Designing a minibinder against a bacterial cysteine hydrolase

An exposed β-strand poses a double chemical problem. Its backbone amides and carbonyls need hydrogen-bonding partners if they are to leave water, while the nonpolar side chains beside them need a cover of complementary shape. The site considered here, on a bacterial cysteine hydrolase, presents such a strand, with helices and charged loops around it. All complexes described are computer models, and the binding outcomes drawn from them are predictions rather than measurements.

The target sequence is: MEIEKNSALLVIDIQQEDFLLKGLKVDTLYLIGGLTDVCIHYTAVDAHQHDYHLRVVTDAVAGSSEEAHRYALKAIQYLQRDALITVKDVEDE

The starting binder, a 70-residue minibinder, is: QNRFRFRSQRVPIQVNGRRIVIIGFFFYPDDDDDDDDDEERREIEREVRRNLVIFLRLIRIFNRKARRQQ

Backbone model:
């Protein structure tokens, strides 16, 4: 895996990745980037349905609008109460 | 034609008895919206760069935590 410095676009299909992630015994997914209300939200729902613990880093995601962003985060938190965290929360753990 | 292209980065790390993956979603507007004077496009590009920087920072944070717990 590599990171492209000048721009990056991402698609993850948890249904196809689940076999590999379970083989590595991954139990928690940290989601960063965007859009909160599109790729982040879709992946969060998919991951939740495959029994992963979600961690959405709220100050590291961006939505298509402030309102869309807020509603997507609220929906994700409804799926898992502890899903929303900040970069500071990660640092302090 | 897709508006956005996405790439992911996966880094499995063990911290505090958890085995985690950090997944970054970064997007890039398609060519047919490519206008360098568009303020909305510049804001999106700034957000993508900021989120990528944060992603790399989080990888370093988790790697440091993993080494301290060895």
């Amino acid at each position: 895996m590599e990171i492209e410095k000048n721009s990056a676009l991402l698609v993850i299909d948890i249904q196809q990745e689940d076999f590999l992630l379970k083989g590595l015994k991954v139990d928690t997914l940290y989601l960063i980037g965007g859009l909160t209300d599109v790729c982040i939200h879709y992946t969060a729902v998919d991951a939740h349905q495959h029994d992963y613990h979600l961690r959405v880093v709220t100050d590291a995601v961006a939505g298509s609008s402030e309102e869309a962003h807020r509603y997507a985060l609220k929906a994700i938190q409804y799926l898992q109460r502890d899903a929303l965290i900040t970069v500071k929360d990660v640092e302090d753990e | 034609q897709n508006r956005f292209r996405f790439r992911s980065q996966r880094v499995p790390i063990q911290v505090n008895g958890r085995r985690i993956v950090i997944i970054g979603f970064f997007f890039y507007p398609d060519d047919d919206d490519d206008d360098d004077d568009d303020e909305e496009r510049r804001e999106i590009e700034r957000e993508v760069r900021r989120n990528l920087v944060i992603f790399l920072r989080l990888i370093r944070i988790f790697n440091r935590k993993a080494r301290r717990q060895q």

At the outset, the binder's third strand pairs through residues 19 to 25 with the target backbone between D27 and G34. The binder's helix lies against the target's I32, the loop around A60 and the region around V90, while its first strand reaches the target's L10 and C39. Each mutant is built on the best design so far, the current lead, and compared with it.

The first mutant carries I23R and L52M, and its predicted verdict is destabilizing for binding. Binder I23 sits in the pairing strand, against the target's L29 and L31, whereas helix residue L52 has no steady contact. The mutant yields no reliable pose. A charge among leucines is the likelier culprit, although the swaps are not separated.

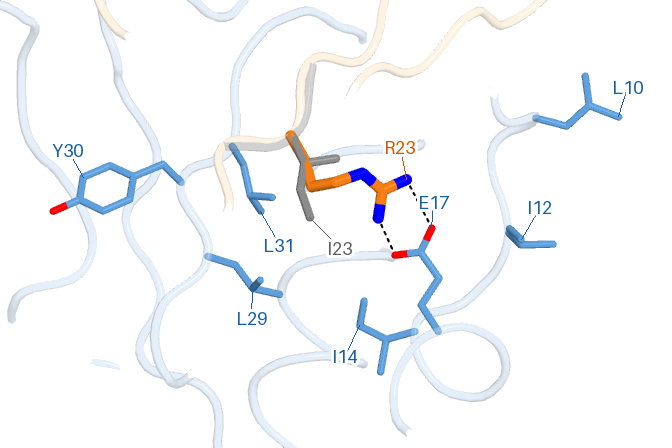
The I23R swap near target L29, Y30 and L31, with the old side chain gray, the new one orange and target residues blue. Only one of the repeated predictions is pictured each time, with dashes for its possible hydrogen bonds; some don't hold up in repeat predictions, and the text doesn't count them.

In the F6I mutant, predicted recognition of the target improves, and this becomes the current lead. In the binder's first strand, F6 lies against target L9, L10 and C39, whereas isoleucine meets L10 and I12. The pose shifts, and binder R10 loses its salt bridge to target E17. The smaller, branched side chain may seat better on this aliphatic patch.

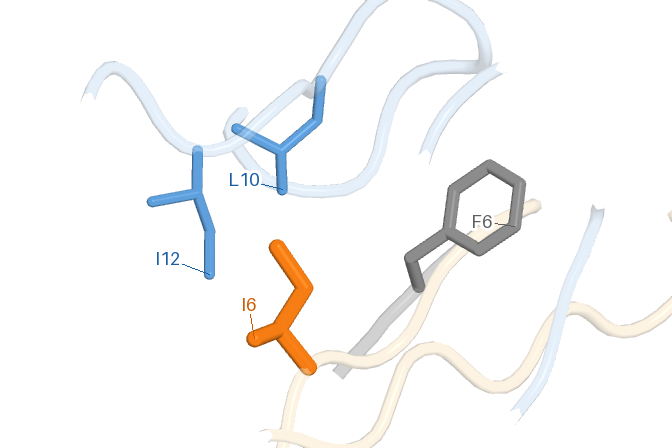
F6I beside target L10 and I12, with the old binder laid onto the new pose.

Together, F4L and K65R appear to impair modelled binding severely. Binder F4, in the first strand, rests on target A8 and C39, and K65, late in the helix, hydrogen-bonds to the backbone of target V90, E91 and E93. Both swaps are conservative, yet no dependable pose emerges, and neither can be blamed individually.

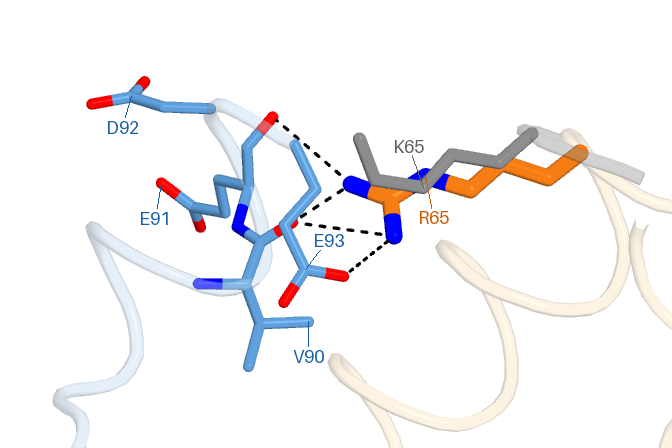
K65R beside target V90, E91, D92 and E93.

If the binder is given V21A, it is expected to bind less well. Alanine keeps this strand position's backbone bonds to target T28 and Y30 and still touches V26, but binder I6 loses target I12 and binder P12 loses V26. Valine's greater bulk and preference for β-structure probably help hold the sheet in place.

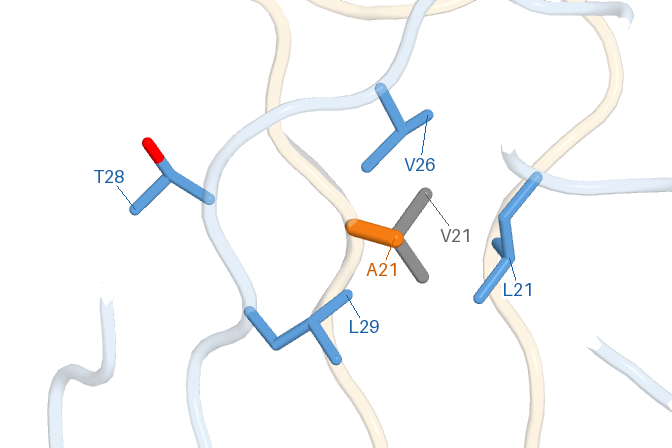
V21A among target L21, V26, T28 and L29.

Combining R57W with L58D is predicted to be strongly destabilizing for binding. In the binder's helix, R57 forms a salt bridge with target E91, and L58 nestles against target I32, V57 and V90. The mutant has no credible pose. Losing an ion pair and putting a carboxylate on a nonpolar surface could each be costly.

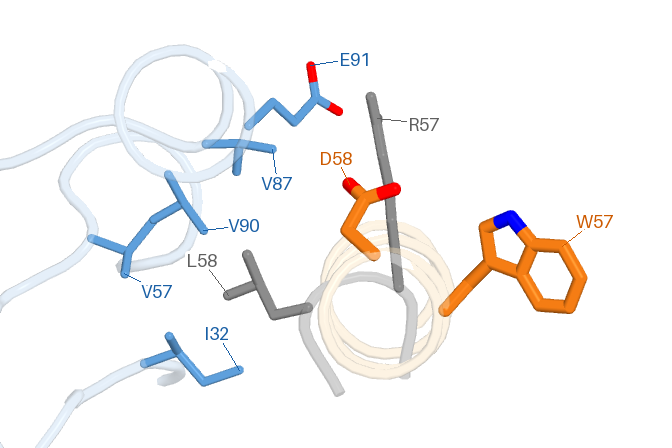
L58D and R57W near target I32, V57, V87, V90 and E91, with the mutant laid onto the earlier design's pose.

In the F27L mutant, computed recognition is poorer than in the current lead. Both side chains, late in the binder's third strand, touch target L35, but the pose moves. Binder R10 regains its salt bridge to target E17, while binder I6 leaves target I12 and binder P12 leaves L24 and V26. The aromatic ring may help set the binder's orientation.

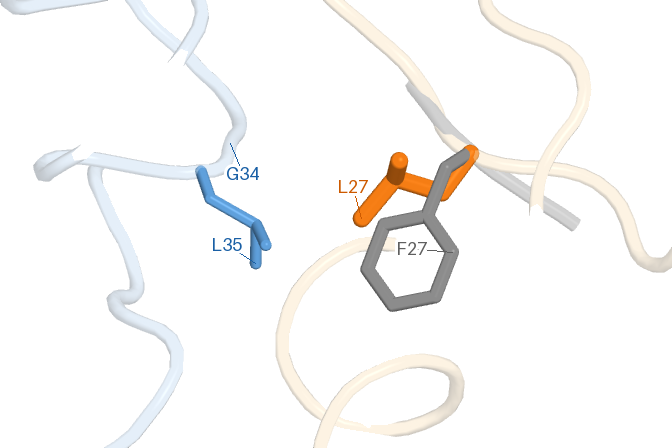
F27L beside target G34 and L35.

R18K appears to weaken predicted binding greatly. Binder R18, at the start of the third strand, lies close to the like charge of target R55. Lysine preserves that charge, yet the model can no longer place the binder with confidence, a result this contact does not explain.

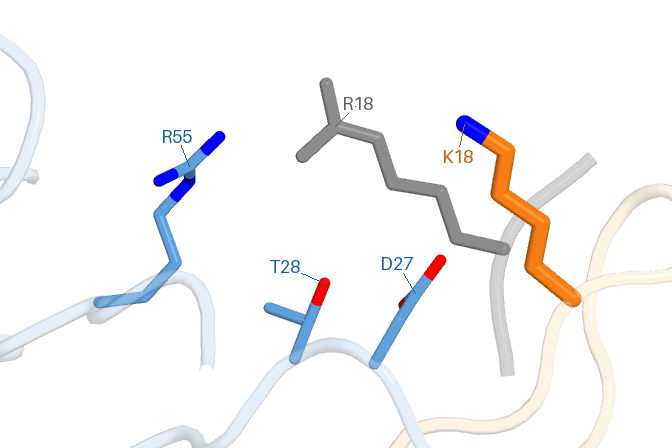
R18K near target D27, T28 and R55.

Given R18Y, the binder will likely bind far worse, according to the model. Tyrosine removes the apparent repulsion with target R55, but again no reliable pose results. Since both a cation and a neutral ring fail here, arginine's particular reach and hydrogen-bonding geometry may matter more than its charge.

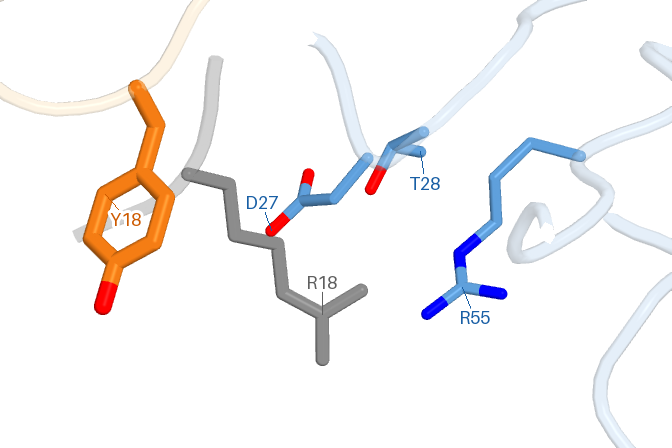
R18Y near target D27, T28 and R55.

For N2L with F4L, the predicted verdict is stabilizing, and the pair enters the current lead. In the binder's first strand, N2 only grazes target N6, and L2 has no steady contact. L4 merely brushes target C39, where F4 rests on both A8 and C39. Binder F27 gains target G34, while the helix loses contacts with target A62 and V57. These exchanges offer no clear reason for the gain.

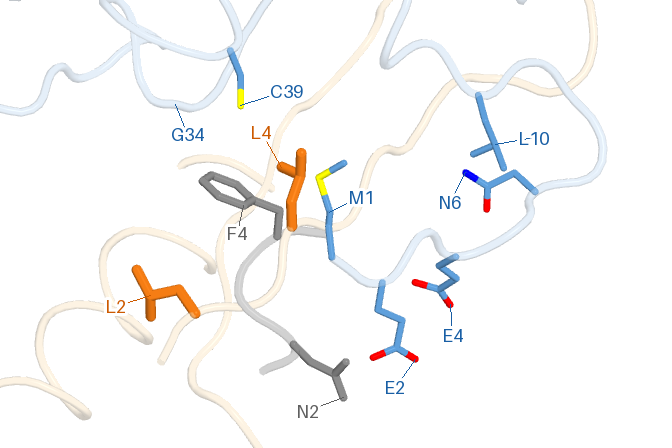
F4L and N2L with target M1, E2, E4, N6, L10, G34 and C39.

In the mutant that now adds K65R alone, predicted recognition is better than in the current lead, and the swap is kept. Arginine retains lysine's hydrogen bonds to the backbone of target V90 and E91 and lies against E93, while the helix gains contacts with target A60 and A62. The broad guanidinium group plausibly suits this cluster of carbonyls. This design differs from the unsuccessful F4L and K65R mutant only by N2L, so even a position without steady contact can alter the prediction.

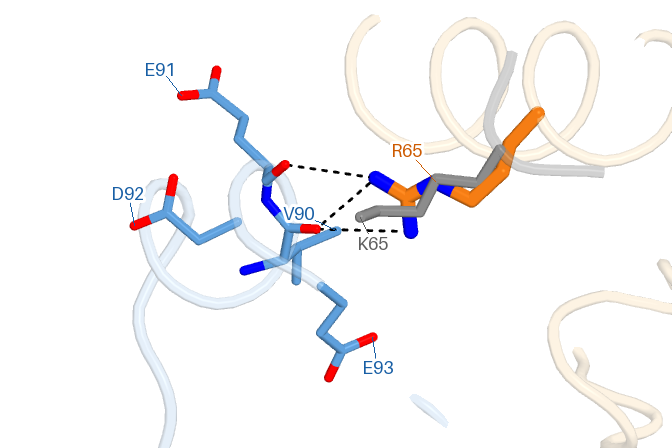
K65R against target V90, E91, D92 and E93.

R10I appears to impair computed binding sharply. This binder loop residue only skims target E2 as arginine and has no steady contact as isoleucine. The pose shifts, and although binder N51 gains hydrogen bonds to the target backbone, binder F27 loses target G34 and C39. The effect is probably indirect, perhaps through the loop's shape.

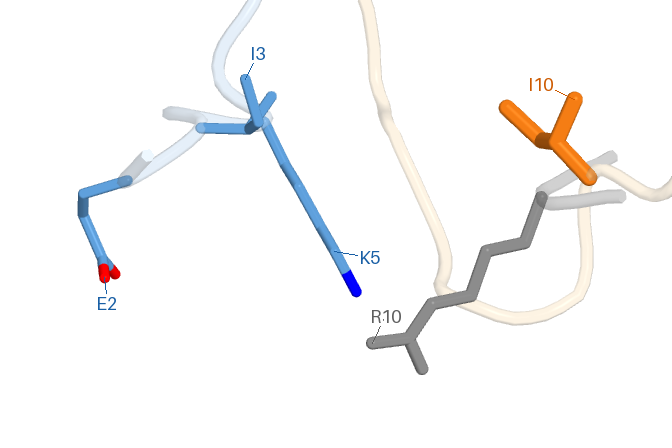
R10I near target E2, I3 and K5.

If the binder receives F55D, it is expected to bind much more weakly. F55, in the helix, covers target I32 on the paired strand, and with aspartate no trustworthy pose remains. A short, charged side chain presumably cannot shield the isoleucine and is costly to strip of water.

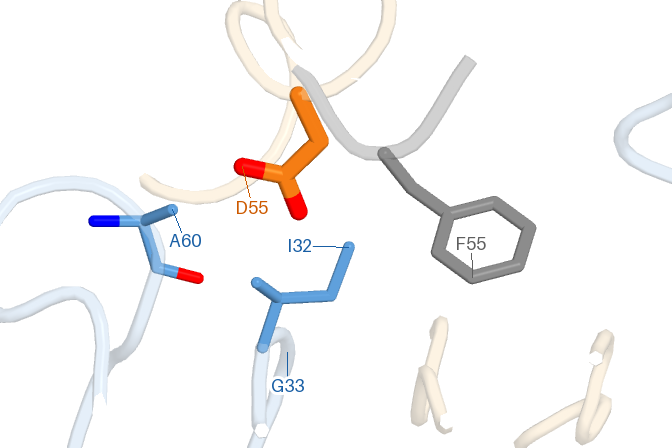
F55D beside target I32, G33 and A60.

S8T with Q9E is computed to be highly destabilizing for binding. In the binder's loop, S8 makes only glancing contact with target E2 and I3, and Q9 with E2. The mutant gives no dependable pose. A new carboxylate might repel target E2, or threonine might strain the loop, but such faint contacts settle nothing.

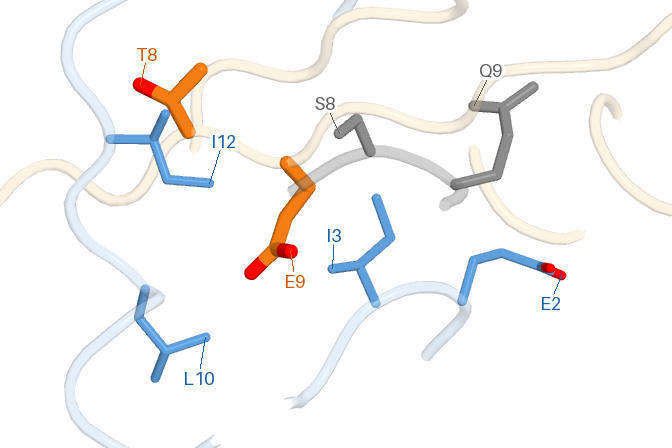
S8T and Q9E near target E2, I3, L10 and I12, with the mutant laid onto the earlier design's pose.

In the R65N mutant, modelled recognition falls far below that of the current lead. Binder R65 hydrogen-bonds to the backbone of target V90 and E91, whereas asparagine scarcely reaches V90 and E93. Lysine and arginine both make these bonds, which suggests that length and positive charge are needed at the target's acidic C-terminus.

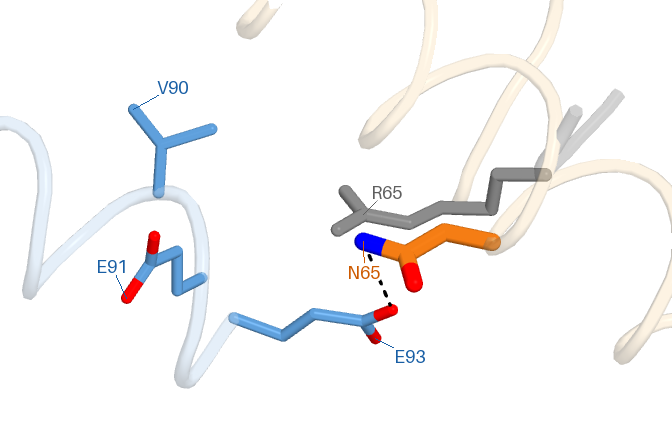
R65N beside target V90, E91 and E93.

R10I and F27L together appear to damage predicted binding heavily. Binder R10 only grazes target E2, but binder F27 now lies against target G34, L35 and C39, and the mutant cannot be placed reliably. Each swap has already fared worse alone, and neither compensates for the other.

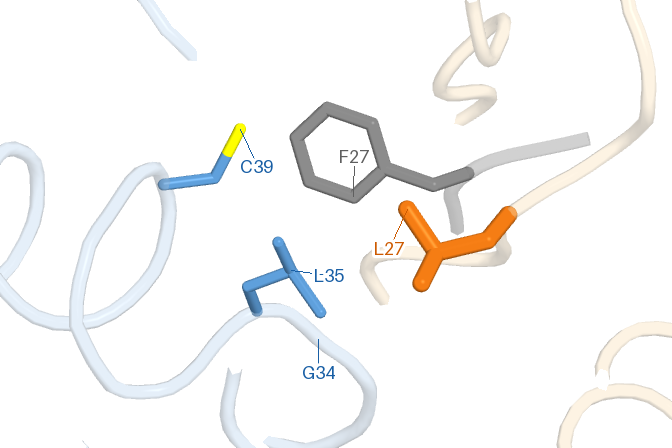
F27L beside target G34, L35 and C39.

If the binder is given E43R and N51Q, it will likely bind better in the model, and both swaps pass into the current lead. Helix position 43 has no steady contact with either charge. At position 51, asparagine touches target A60, whereas the longer glutamine meets G33. A better fit there or a more positive binder facing an acidic target could contribute, but the effects are not separated.

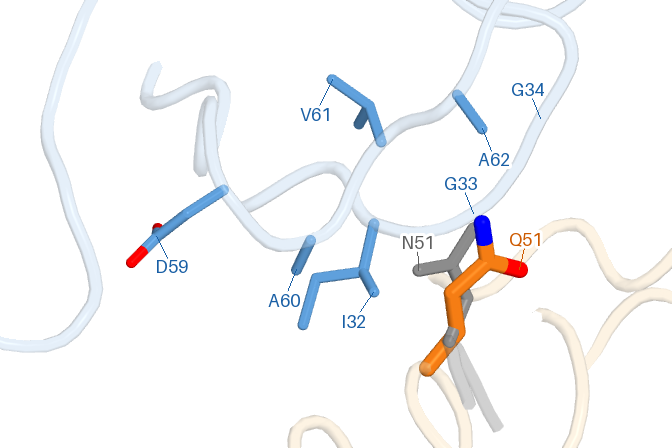
N51Q between target I32 to G34 and D59 to A62.

The I20L swap is predicted to be markedly destabilizing. Both isomers, in the binder's pairing strand, rest on target T28 and Y30. With leucine, however, binder R19 loses a backbone hydrogen bond to target D27 and binder P12 loses L24 and V26, even as binder R10 regains its salt bridge to target E17. As with V21A, removing a β-branched residue may unsettle the strand.

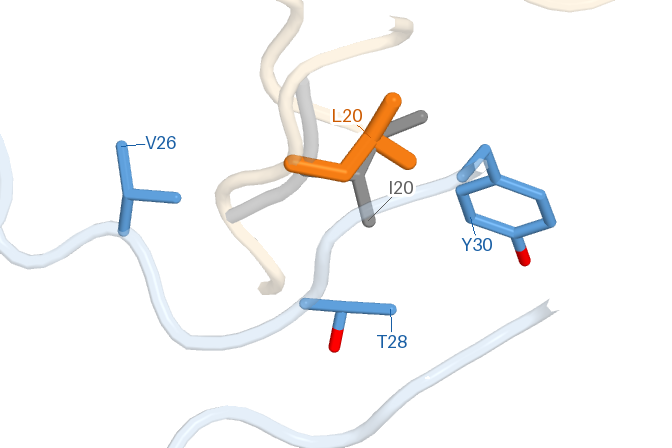
I20L beside target V26, T28 and Y30.

In the mutant bearing I6M and S8I, predicted recognition is poorer than in the current lead. Binder I6 contacts target V11 and I12, whereas methionine turns to C39. In the loop, S8 has no steady contact and I8 only brushes target L10 and V11. Binder R10 and R18 gain salt bridges to target E17 and D27, but binder P12 again loses L24 and V26. The new ion pairs apparently do not repay the lost packing, though neither swap is isolated.

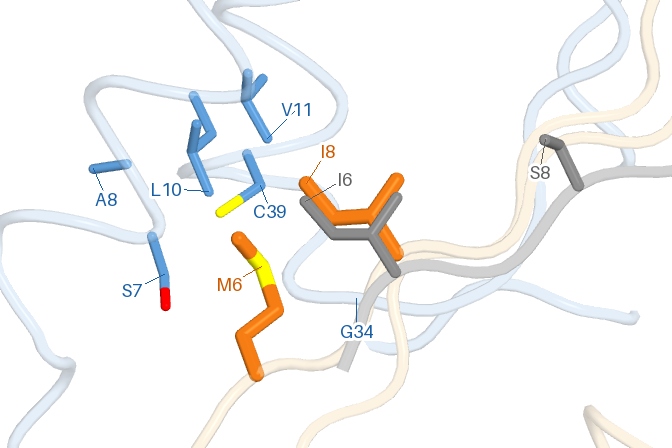
I6M and S8I near target S7, A8, L10, V11, G34 and C39, with the old binder laid onto the new pose.

The best design overall carries N2L, F4L, F6I, E43R, N51Q and K65R. It is predicted to bind far better than the starting binder, with a confidently modelled interface.

Its sequence is: QLRLRIRSQRVPIQVNGRRIVIIGFFFYPDDDDDDDDDEERRRIEREVRRQLVIFLRLIRIFNRRARRQQ

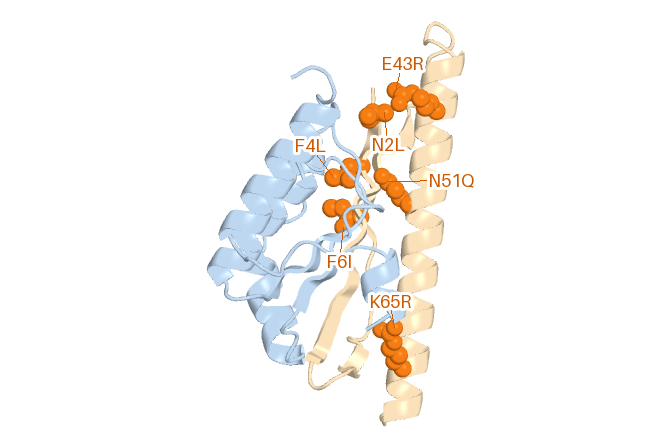
The final complex, with the target pale blue, the binder pale orange and the side chains that differ from the start as orange spheres.

The predictions favor a binder that pairs with the target backbone from D27 to G34 and covers the adjoining nonpolar surface. In the binder's sheet, this means β-branched side chains at positions 20 to 23, isoleucine at 6 against target V11 and I12, and phenylalanines at 25 and 27 near target C39. The binder's helix contributes hydrophobic F55, L58 and F62 over target I32, V57, V90 and Y30. At the rim, the models favor long cations: binder R57 pairs with target E91, and binder R65 bonds to the C-terminal backbone and forms a salt bridge with target E93. Arginine is also preferred at binder positions 10 and 18, the latter hydrogen-bonding to target T28 in the final model.

The same predictions disfavor charges on the nonpolar face, loss of β-branching in the paired strand and a short side chain at binder position 65. They also caution against trading packing for salt bridges, since several weaker mutants gain an ion pair while pulling binder P12 away from target L24 and V26.